The target is a Campylobacter sp. protein annotated as 2-isopropylmalate synthase, possibly a single domain of it. The site is a mostly helical surface that mixes charged and polar side chains with exposed tyrosines.

Target sequence: MYKSSLERLKEISQKISAIFEICGDDIDASLSDEMIIQPAIMMHFISIYELFRGIQEQNDIEALSLFSKEETQTLYRIRNIALYEYEKIDFSMIKIAIESHLPKIRQNILMLN

Starting binder, a 91-residue minibinder: VVTDEDVIEVLKTINFEEYSYGDSDDFADEAIRRLKEAGFSIPETDNPKIVRPLKDILFAVKDNDDDSGNIEAVEEDLKYPLKPIVKIANQ

The two are predicted to dock like this:
Amino acid sequence: MYKSSLERLKEISQKISAIFEICGDDIDASLSDEMIIQPAIMMHFISIYELFRGIQEQNDIEALSLFSKEETQTLYRIRNIALYEYEKIDFSMIKIAIESHLPKIRQNILMLN
Amino acid sequence: VVTDEDVIEVLKTINFEEYSYGDSDDFADEAIRRLKEAGFSIPETDNPKIVRPLKDILFAVKDNDDDSGNIEAVEEDLKYPLKPIVKIANQ
């Protein structure tokens, strides 16, 4: 695994933790706050994907193995909604990512030691 | 008028299995070459504007297809990276 990939993975973990802290106990309430909380969550999703894209461009197979294909597809689709179709946000996809995908990704990164 | 489907028909001619994630610059160069060969009007000064969209297409195919070569299987995921390519081809 490249050192630059480890640095990107650490930042991804930090962004995931920020999303969890922002959401607290009520993801639905957080996603319903269109003025402050929802944009902050979506910005973190954009940042996570851009960091992940950096790992892809290095073809770091070991680092990429921490992400499932389903998780990768979901991050890509959320990033596109955030950038191009923000008014058509699919909260069910974003909620699944926060509840299922992000915890697995974060746990995989934390276990690298 | 150039459409999403017109661009996809050209990109289908590329063997995606020959490109890893790390070959994305080479993929973008080949895709630009084939688009221009097919008669798409893409000024040389606009090439940099479609490199990232073309890389996104490669990655969408590799992320969503077990065989990593079936662009038609991910066509719905391509609508966003296709927009800047089609826009430039219609200028």

All structures and binding outcomes here were computed, and none was measured. Each round made substitutions in the binder and compared the result with the baseline, the best design up to that point.

## Round 1: N64R+Y80T

N64R+Y80T was predicted to weaken binding. Binder N64, in a loop, had hydrogen-bonded to target Q73, while binder Y80 in helix 4 lay against target N80, Y84 and E85, hydrogen-bonding to the last. Threonine lacks tyrosine's reach and flat surface, but the variant could not be placed reliably, and neither substitution could be singled out.

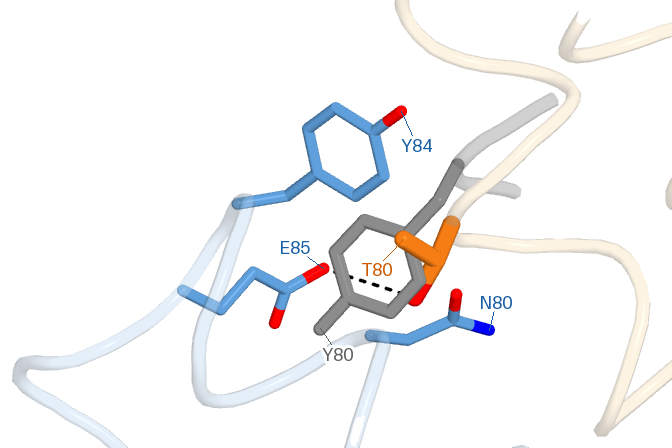
Y80T beside target N80, Y84 and E85, with the old side chain gray, the new one orange and target residues blue, as in all close-ups. Here and below, any dashes link polar atoms that lie close in one sampled model; the text goes by what most predictions agree on, which may be fewer bonds.

## Round 2: Y21L+K79R

With Y21L+K79R, predicted binding weakened. The binder's loop residue Y21 had rested against target Q56 and L64, and binder K79 had formed a salt bridge with target E85. Arginine preserves the charge whereas leucine gives up the ring, making Y21L the likelier suspect, though no dependable bound structure emerged to confirm it.

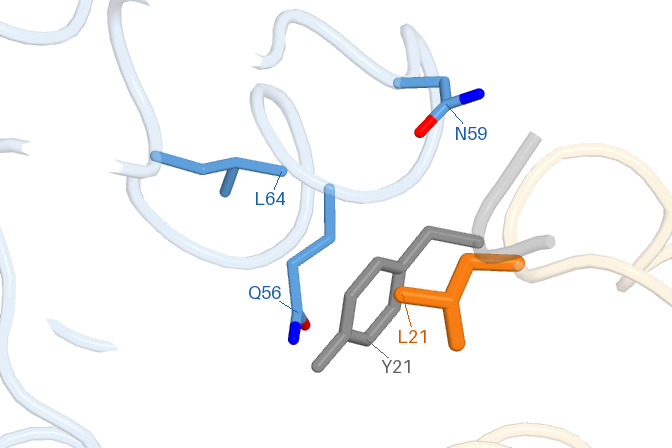
Y21L with target Q56, N59 and L64.

## Round 3: R52K+F59H

R52K+F59H, both in helix 3, was predicted to weaken binding. Binder R52 had paired with target E50, close to the like charges of target R53 and R79. Binder F59 had covered target R53, Q56 and E57, which a smaller, more polar histidine might do less well. The variant's placement was uncertain, and the starting design remained the baseline.

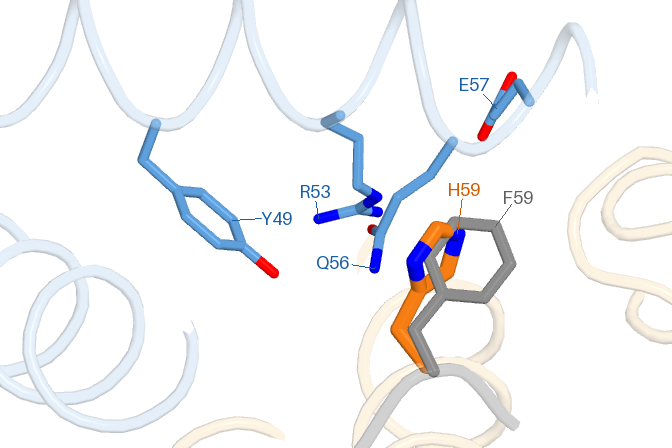
F59H with target Y49, R53, Q56 and E57.

## Round 4: S20N

S20N was predicted to strengthen binding and became the baseline. Serine in this binder loop had only grazed target N59, whereas the longer asparagine settled against it, which plausibly explains the gain. Binder K62 also acquired a backbone hydrogen bond with target K69.

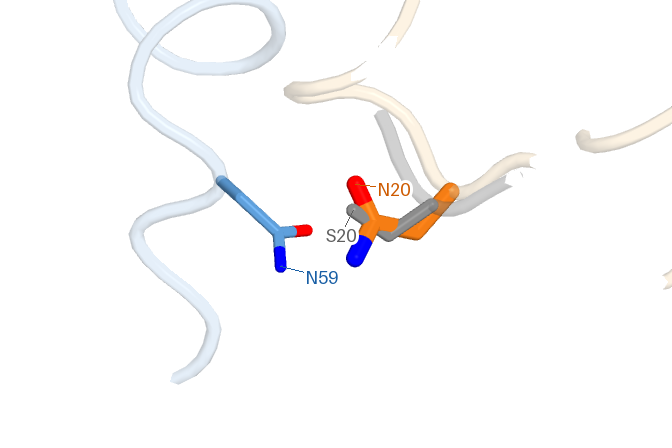
S20N with target N59.

## Round 5: R52M+D56V+Y80K+K83M

R52M+D56V+Y80K+K83M was predicted to weaken binding greatly. It removed the charges behind binder R52's salt bridge to target E50 and binder D56's bridges to target R53 and R79. It also took away the binder's Y80 ring, while binder K83 had only brushed target E85. No reliable complex was obtained, and any of these losses could have mattered.

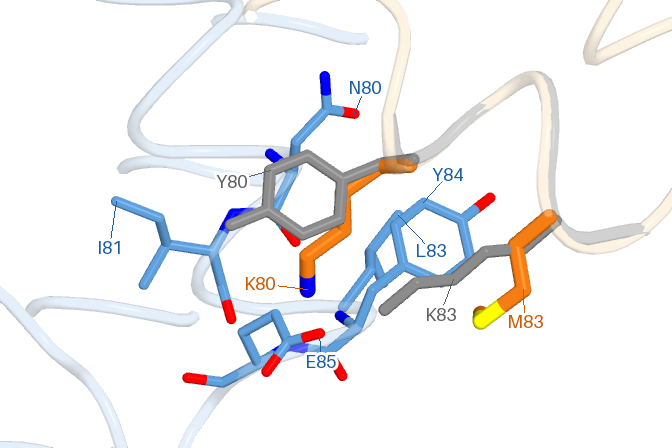
Y80K and K83M, laid onto the earlier design's pose, with target N80, I81, L83, Y84 and E85.

## Round 6: D77E+Y80V

Predicted binding weakened sharply with D77E+Y80V. Binder D77 in helix 4 had made a salt bridge to target R77 and a backbone hydrogen bond with target Y76. Glutamate keeps the charge but extends it, and valine cannot span target N80, Y84 and E85 as tyrosine did. Without a trustworthy bound structure, the two effects could not be separated.

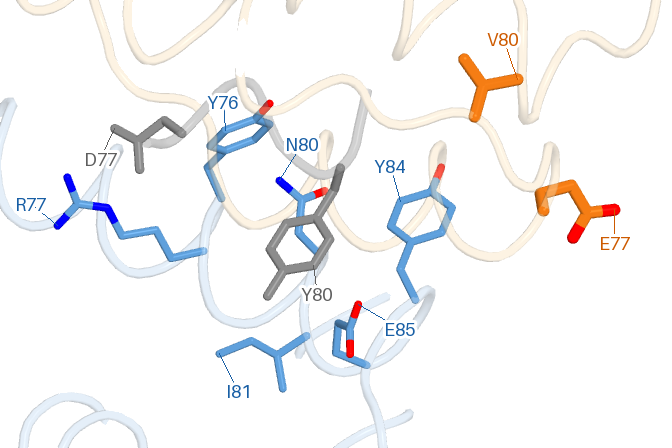
Y80V and D77E, laid onto the earlier design's pose, with target Y76, R77, N80, I81, Y84 and E85.

## Round 7: R52Y

R52Y alone was predicted to weaken binding greatly. Tyrosine removed the charge that had paired with target E50, and the binder no longer found a clear position on the target. This baseline may have depended on that salt bridge, despite the positive target residues nearby.

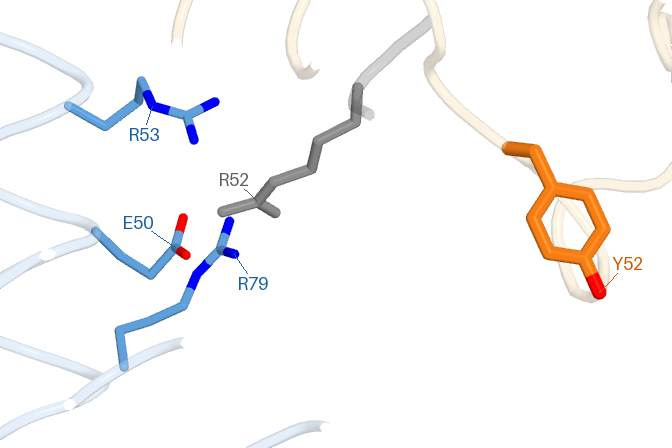
R52Y, laid onto the earlier design's pose, with target E50, R53 and R79.

## Round 8: D63L+P84Q

D63L+P84Q was predicted to strengthen binding, and both were kept. In helix 3, binder D63 had hydrogen-bonded to target Q56 and touched T72. Leucine instead nestled among target K69, T72 and Q73, whose carbon atoms can offer a nonpolar surface. Binder Q84 reached target Y84, which proline had not consistently done, and may also have suited helix 4 better. Either substitution could have outweighed the contacts that binder K62 and D65 lost with target K69.

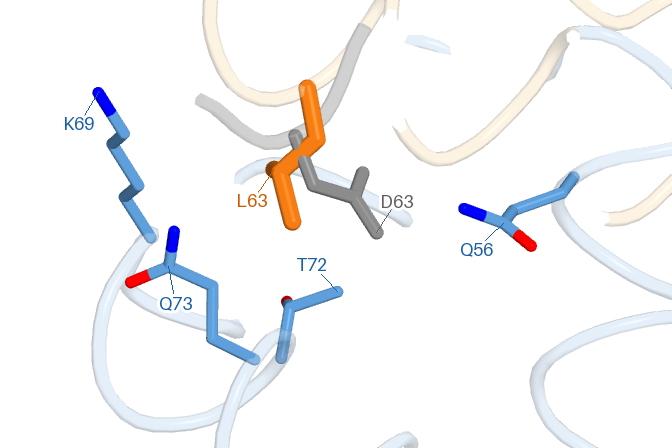
D63L with target Q56, K69, T72 and Q73.

## Round 9: S24M

S24M was predicted to weaken binding. Serine in helix 2 had skimmed target E57, and methionine did little more with target R53 and E57. Meanwhile, binder Y21 lost target L64, and binder F59 shifted from target E57 toward Y49, F52 and Q56. The added bulk seems to have disturbed its neighbours for little return.

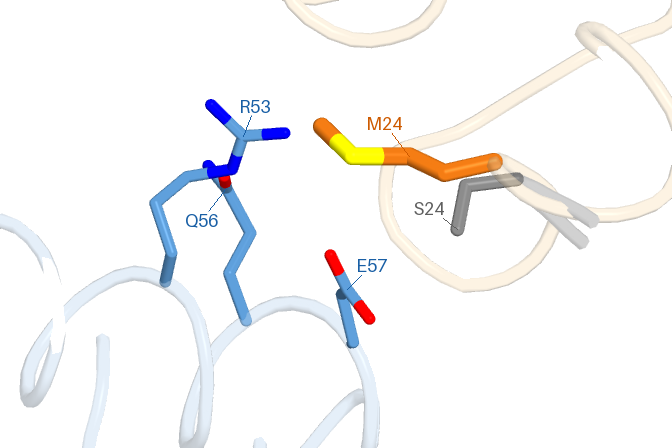
S24M with target R53, Q56 and E57.

## Round 10: R52Y+A60L

R52Y+A60L was predicted to strengthen binding and was carried forward. In this baseline, neither binder R52 nor A60 had held a consistent target contact. Y52 now lay against target E50, R53 and R79, with hydrogen bonds to E50 and R79 and a backbone one with R53, while binder L60 met the target's Y76 ring. Binder D56 and Q84 gained hydrogen bonds to target Y49 and Y84 respectively, although binder K83 lost a salt bridge to target E85.

The contrast with round 7 suggests that context mattered: arginine now had no salt bridge to lose, and L60 may have helped seat the helix.

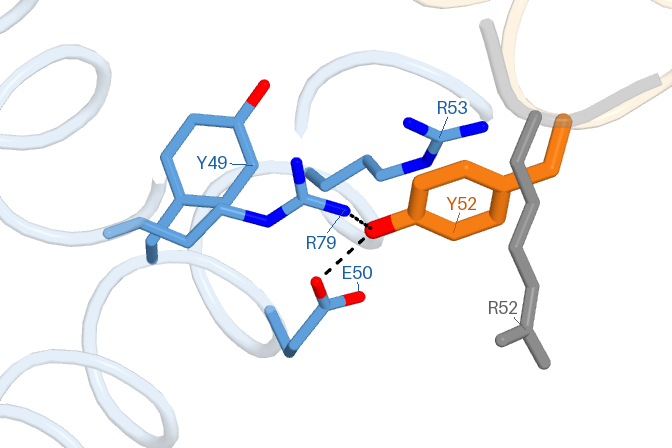
R52Y with target Y49, E50, R53 and R79.

## Round 11: D29E

D29E left predicted binding essentially unchanged and was not kept. Neither acid at this helix 2 position engaged the target consistently, so the extra length had little to act on.

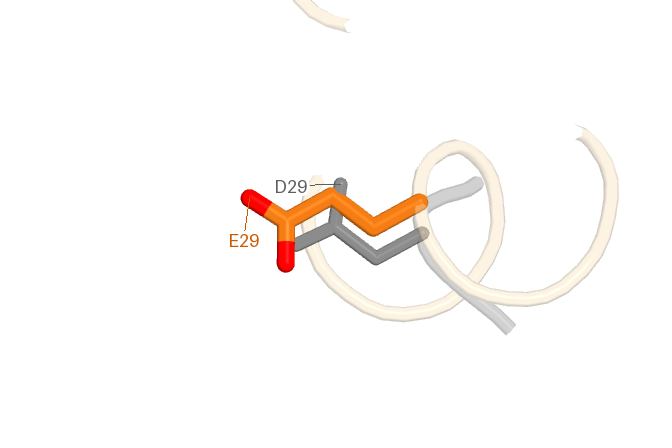
D29E, with no target residue near enough to be drawn.

## Round 12: N20D+Y21F+G22A+Y80N

N20D+Y21F+G22A+Y80N was predicted to weaken binding severely. The binder loop at positions 20 to 22 had lain along target Q56, E57, N59 and L64. It gained a negative charge, lost a hydroxyl and gave up glycine's flexibility, while binder position 80 again lost its ring. The variant's placement was too uncertain to apportion the effect.

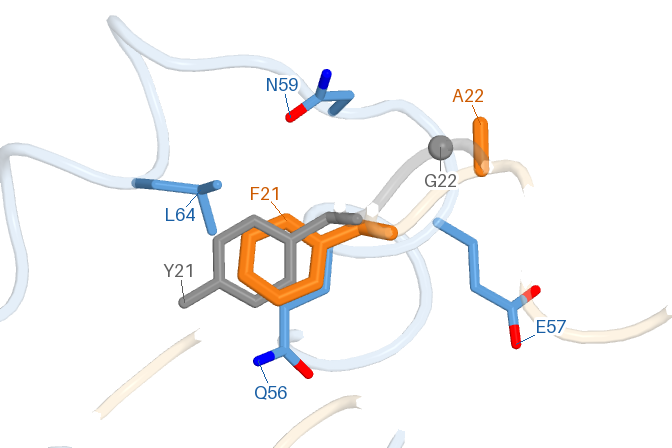
Y21F and G22A with target Q56, E57, N59 and L64.

## Round 13: N64Q

N64Q made no appreciable difference to predicted binding, so the baseline stood. Binder N64 had leaned on target K69 and hydrogen-bonded to Q73, whereas glutamine only brushed them. Binder D25 also came near the like charge of target E57. The hydrogen bond was apparently dispensable here.

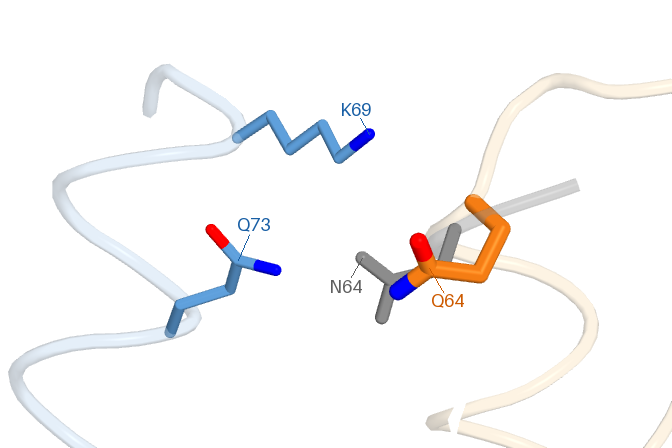
N64Q with target K69 and Q73.

## Round 14: N64S+V86A

A large weakening of binding was predicted for N64S+V86A, and no convincing complex emerged. Serine might fall short of target K69 and Q73, but loosening those contacts had just been tolerated. Binder V86 in helix 4 had no regular target partner, so the contacts leave this result unexplained.

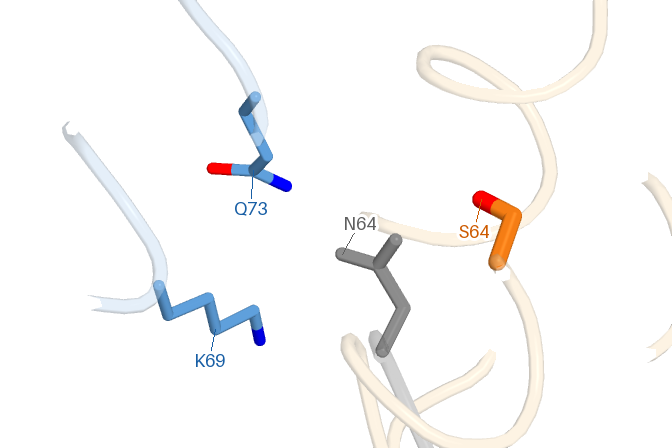
N64S, laid onto the earlier design's pose, with target K69 and Q73.

## Round 15: N20Y+N64H

N20Y+N64H was predicted to weaken binding greatly. Binder H64 kept the hydrogen bond to target Q73, though not the contact with K69. Binder Y20 only grazed target N59, and neighbouring Y21 lost target Q56, N59 and L64. The bulky new ring may have dislodged the loop, although it was not tested alone.

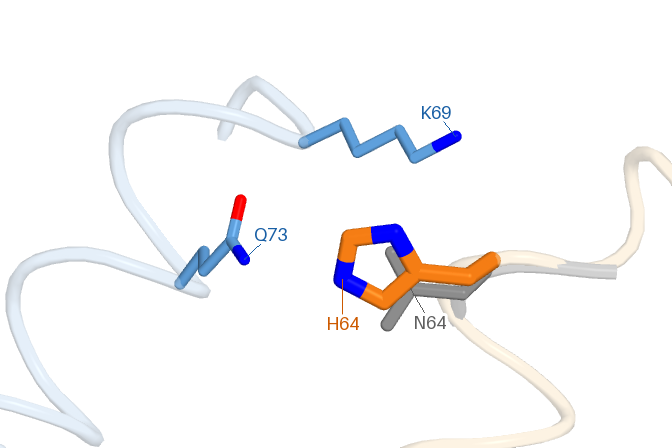
N64H with target K69 and Q73.

## Round 16: F59L+L63Y

F59L+L63Y was predicted to weaken binding sharply. Leucine offered less surface than binder F59 had spread over target R53, Q56 and E57, and tyrosine may have crowded target K69 and T72. Both explanations remained tentative because the variant could not be positioned reliably.

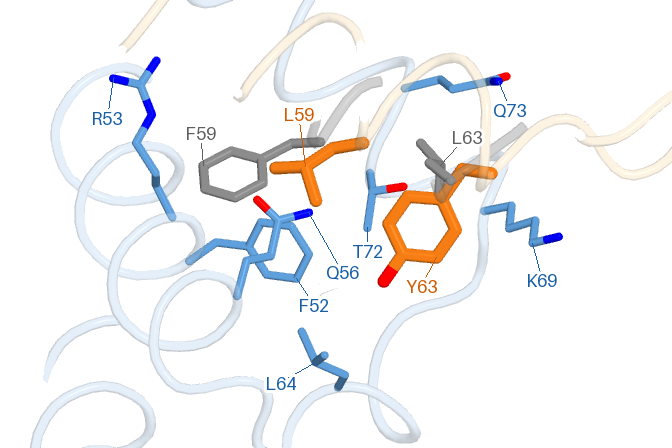
L63Y and F59L with target F52, R53, Q56, L64, K69, T72 and Q73.

## Round 17: V1M+E5K+V51A+L60V

V1M+E5K+V51A+L60V was predicted to strengthen binding, and the whole set entered the baseline. Binder positions 1, 5 and 51 had no lasting target contact before or after, and V60 met target Y76 as leucine had. Binder Q84 traded its hydrogen bond to target Y84 for packing, while binder K55 lost a salt bridge to target E57 and binder D56 its hydrogen bond to target Y49. These changes do not readily explain the gain.

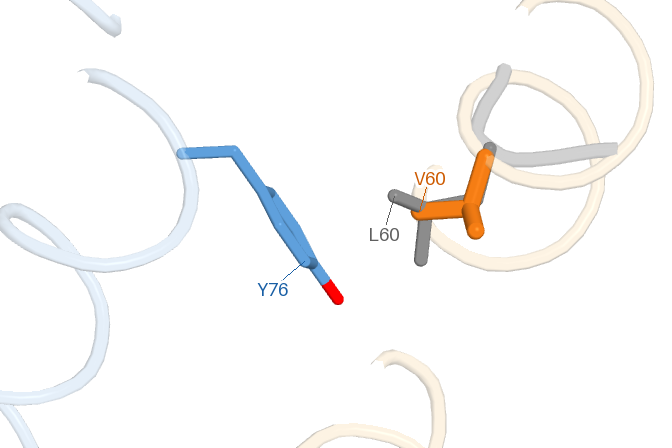
L60V with target Y76.

## Round 18: Y21F+L63P

With Y21F+L63P, predicted binding weakened greatly, leaving no well-defined complex. Phenylalanine kept the ring that had met target Q56, N59 and L64, but lacked the hydroxyl. Proline replaced the leucine lying against target K69, T72 and Q73 and may have distorted helix 3, though its effect was not isolated.

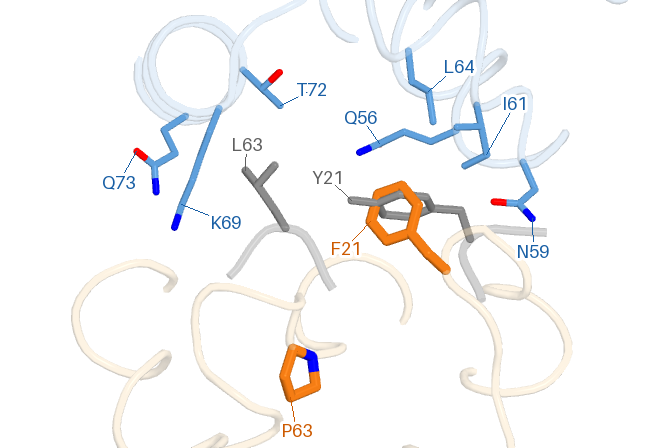
Y21F and L63P, laid onto the earlier design's pose, with target Q56, N59, I61, L64, K69, T72 and Q73.

## Round 19: S24Y+L63N

S24Y+L63N was predicted to weaken binding greatly. Binder Y24 lay against target Q56 and E57 and hydrogen-bonded to Q56, while binder N63 hydrogen-bonded to target T72 and the K69 backbone. Binder F59 also reached target T72 and Y76. However, binder N20 and Y21 lost target N59, and Y21 lost L64 too. As in round 9, bulk at binder position 24 may have displaced the loop, and the new hydrogen bonds apparently did not compensate.

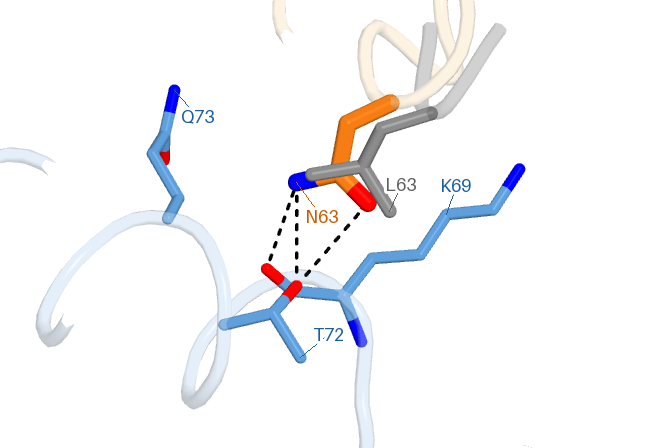
L63N with target K69, T72 and Q73.

## The resulting design

The best design came from round 17 and carried V1M+E5K+S20N+V51A+R52Y+A60V+D63L+P84Q. It was predicted to bind far more strongly than the start, with a confidently modelled interface.

Final sequence: MVTDKDVIEVLKTINFEEYNYGDSDDFADEAIRRLKEAGFSIPETDNPKIAYPLKDILFVVKLNDDDSGNIEAVEEDLKYPLKQIVKIANQ

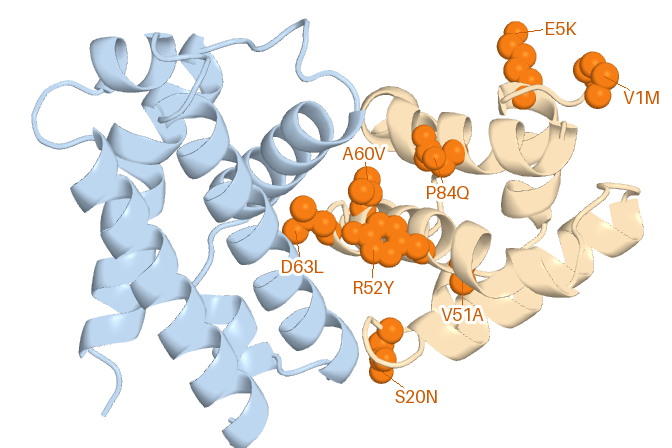
The final complex, with the target pale blue, the binder pale orange and side chains that differ from the start as orange spheres.

## What this target wants

Along binder helix 3, the predictions favor an acid, D56, facing target R53 and R79, and an aromatic ring, F59, over target R53, Q56 and E57. They also favor modest nonpolar side chains at binder positions 60, against target Y76, and 63, against target K69, T72 and Q73. Binder Y52 suited target E50, R53 and R79, but only with the accompanying changes.

On helix 4, the favored design kept binder D77 and K79 paired with target R77 and E85 respectively, and binder Y80 across target N80, Y84 and E85, with binder Q84 also meeting target Y84. In the loop, the predictions favor binder N20 against target N59 and binder Y21 against target Q56, N59 and L64.

The predictions argue against bulk at binder positions 20 and 24, against tyrosine, proline or asparagine at 63, and against replacing binder Y21, F59 or Y80. Most of these warnings rest on combined substitutions, so they are less certain than the single-substitution results for S20N and S24M.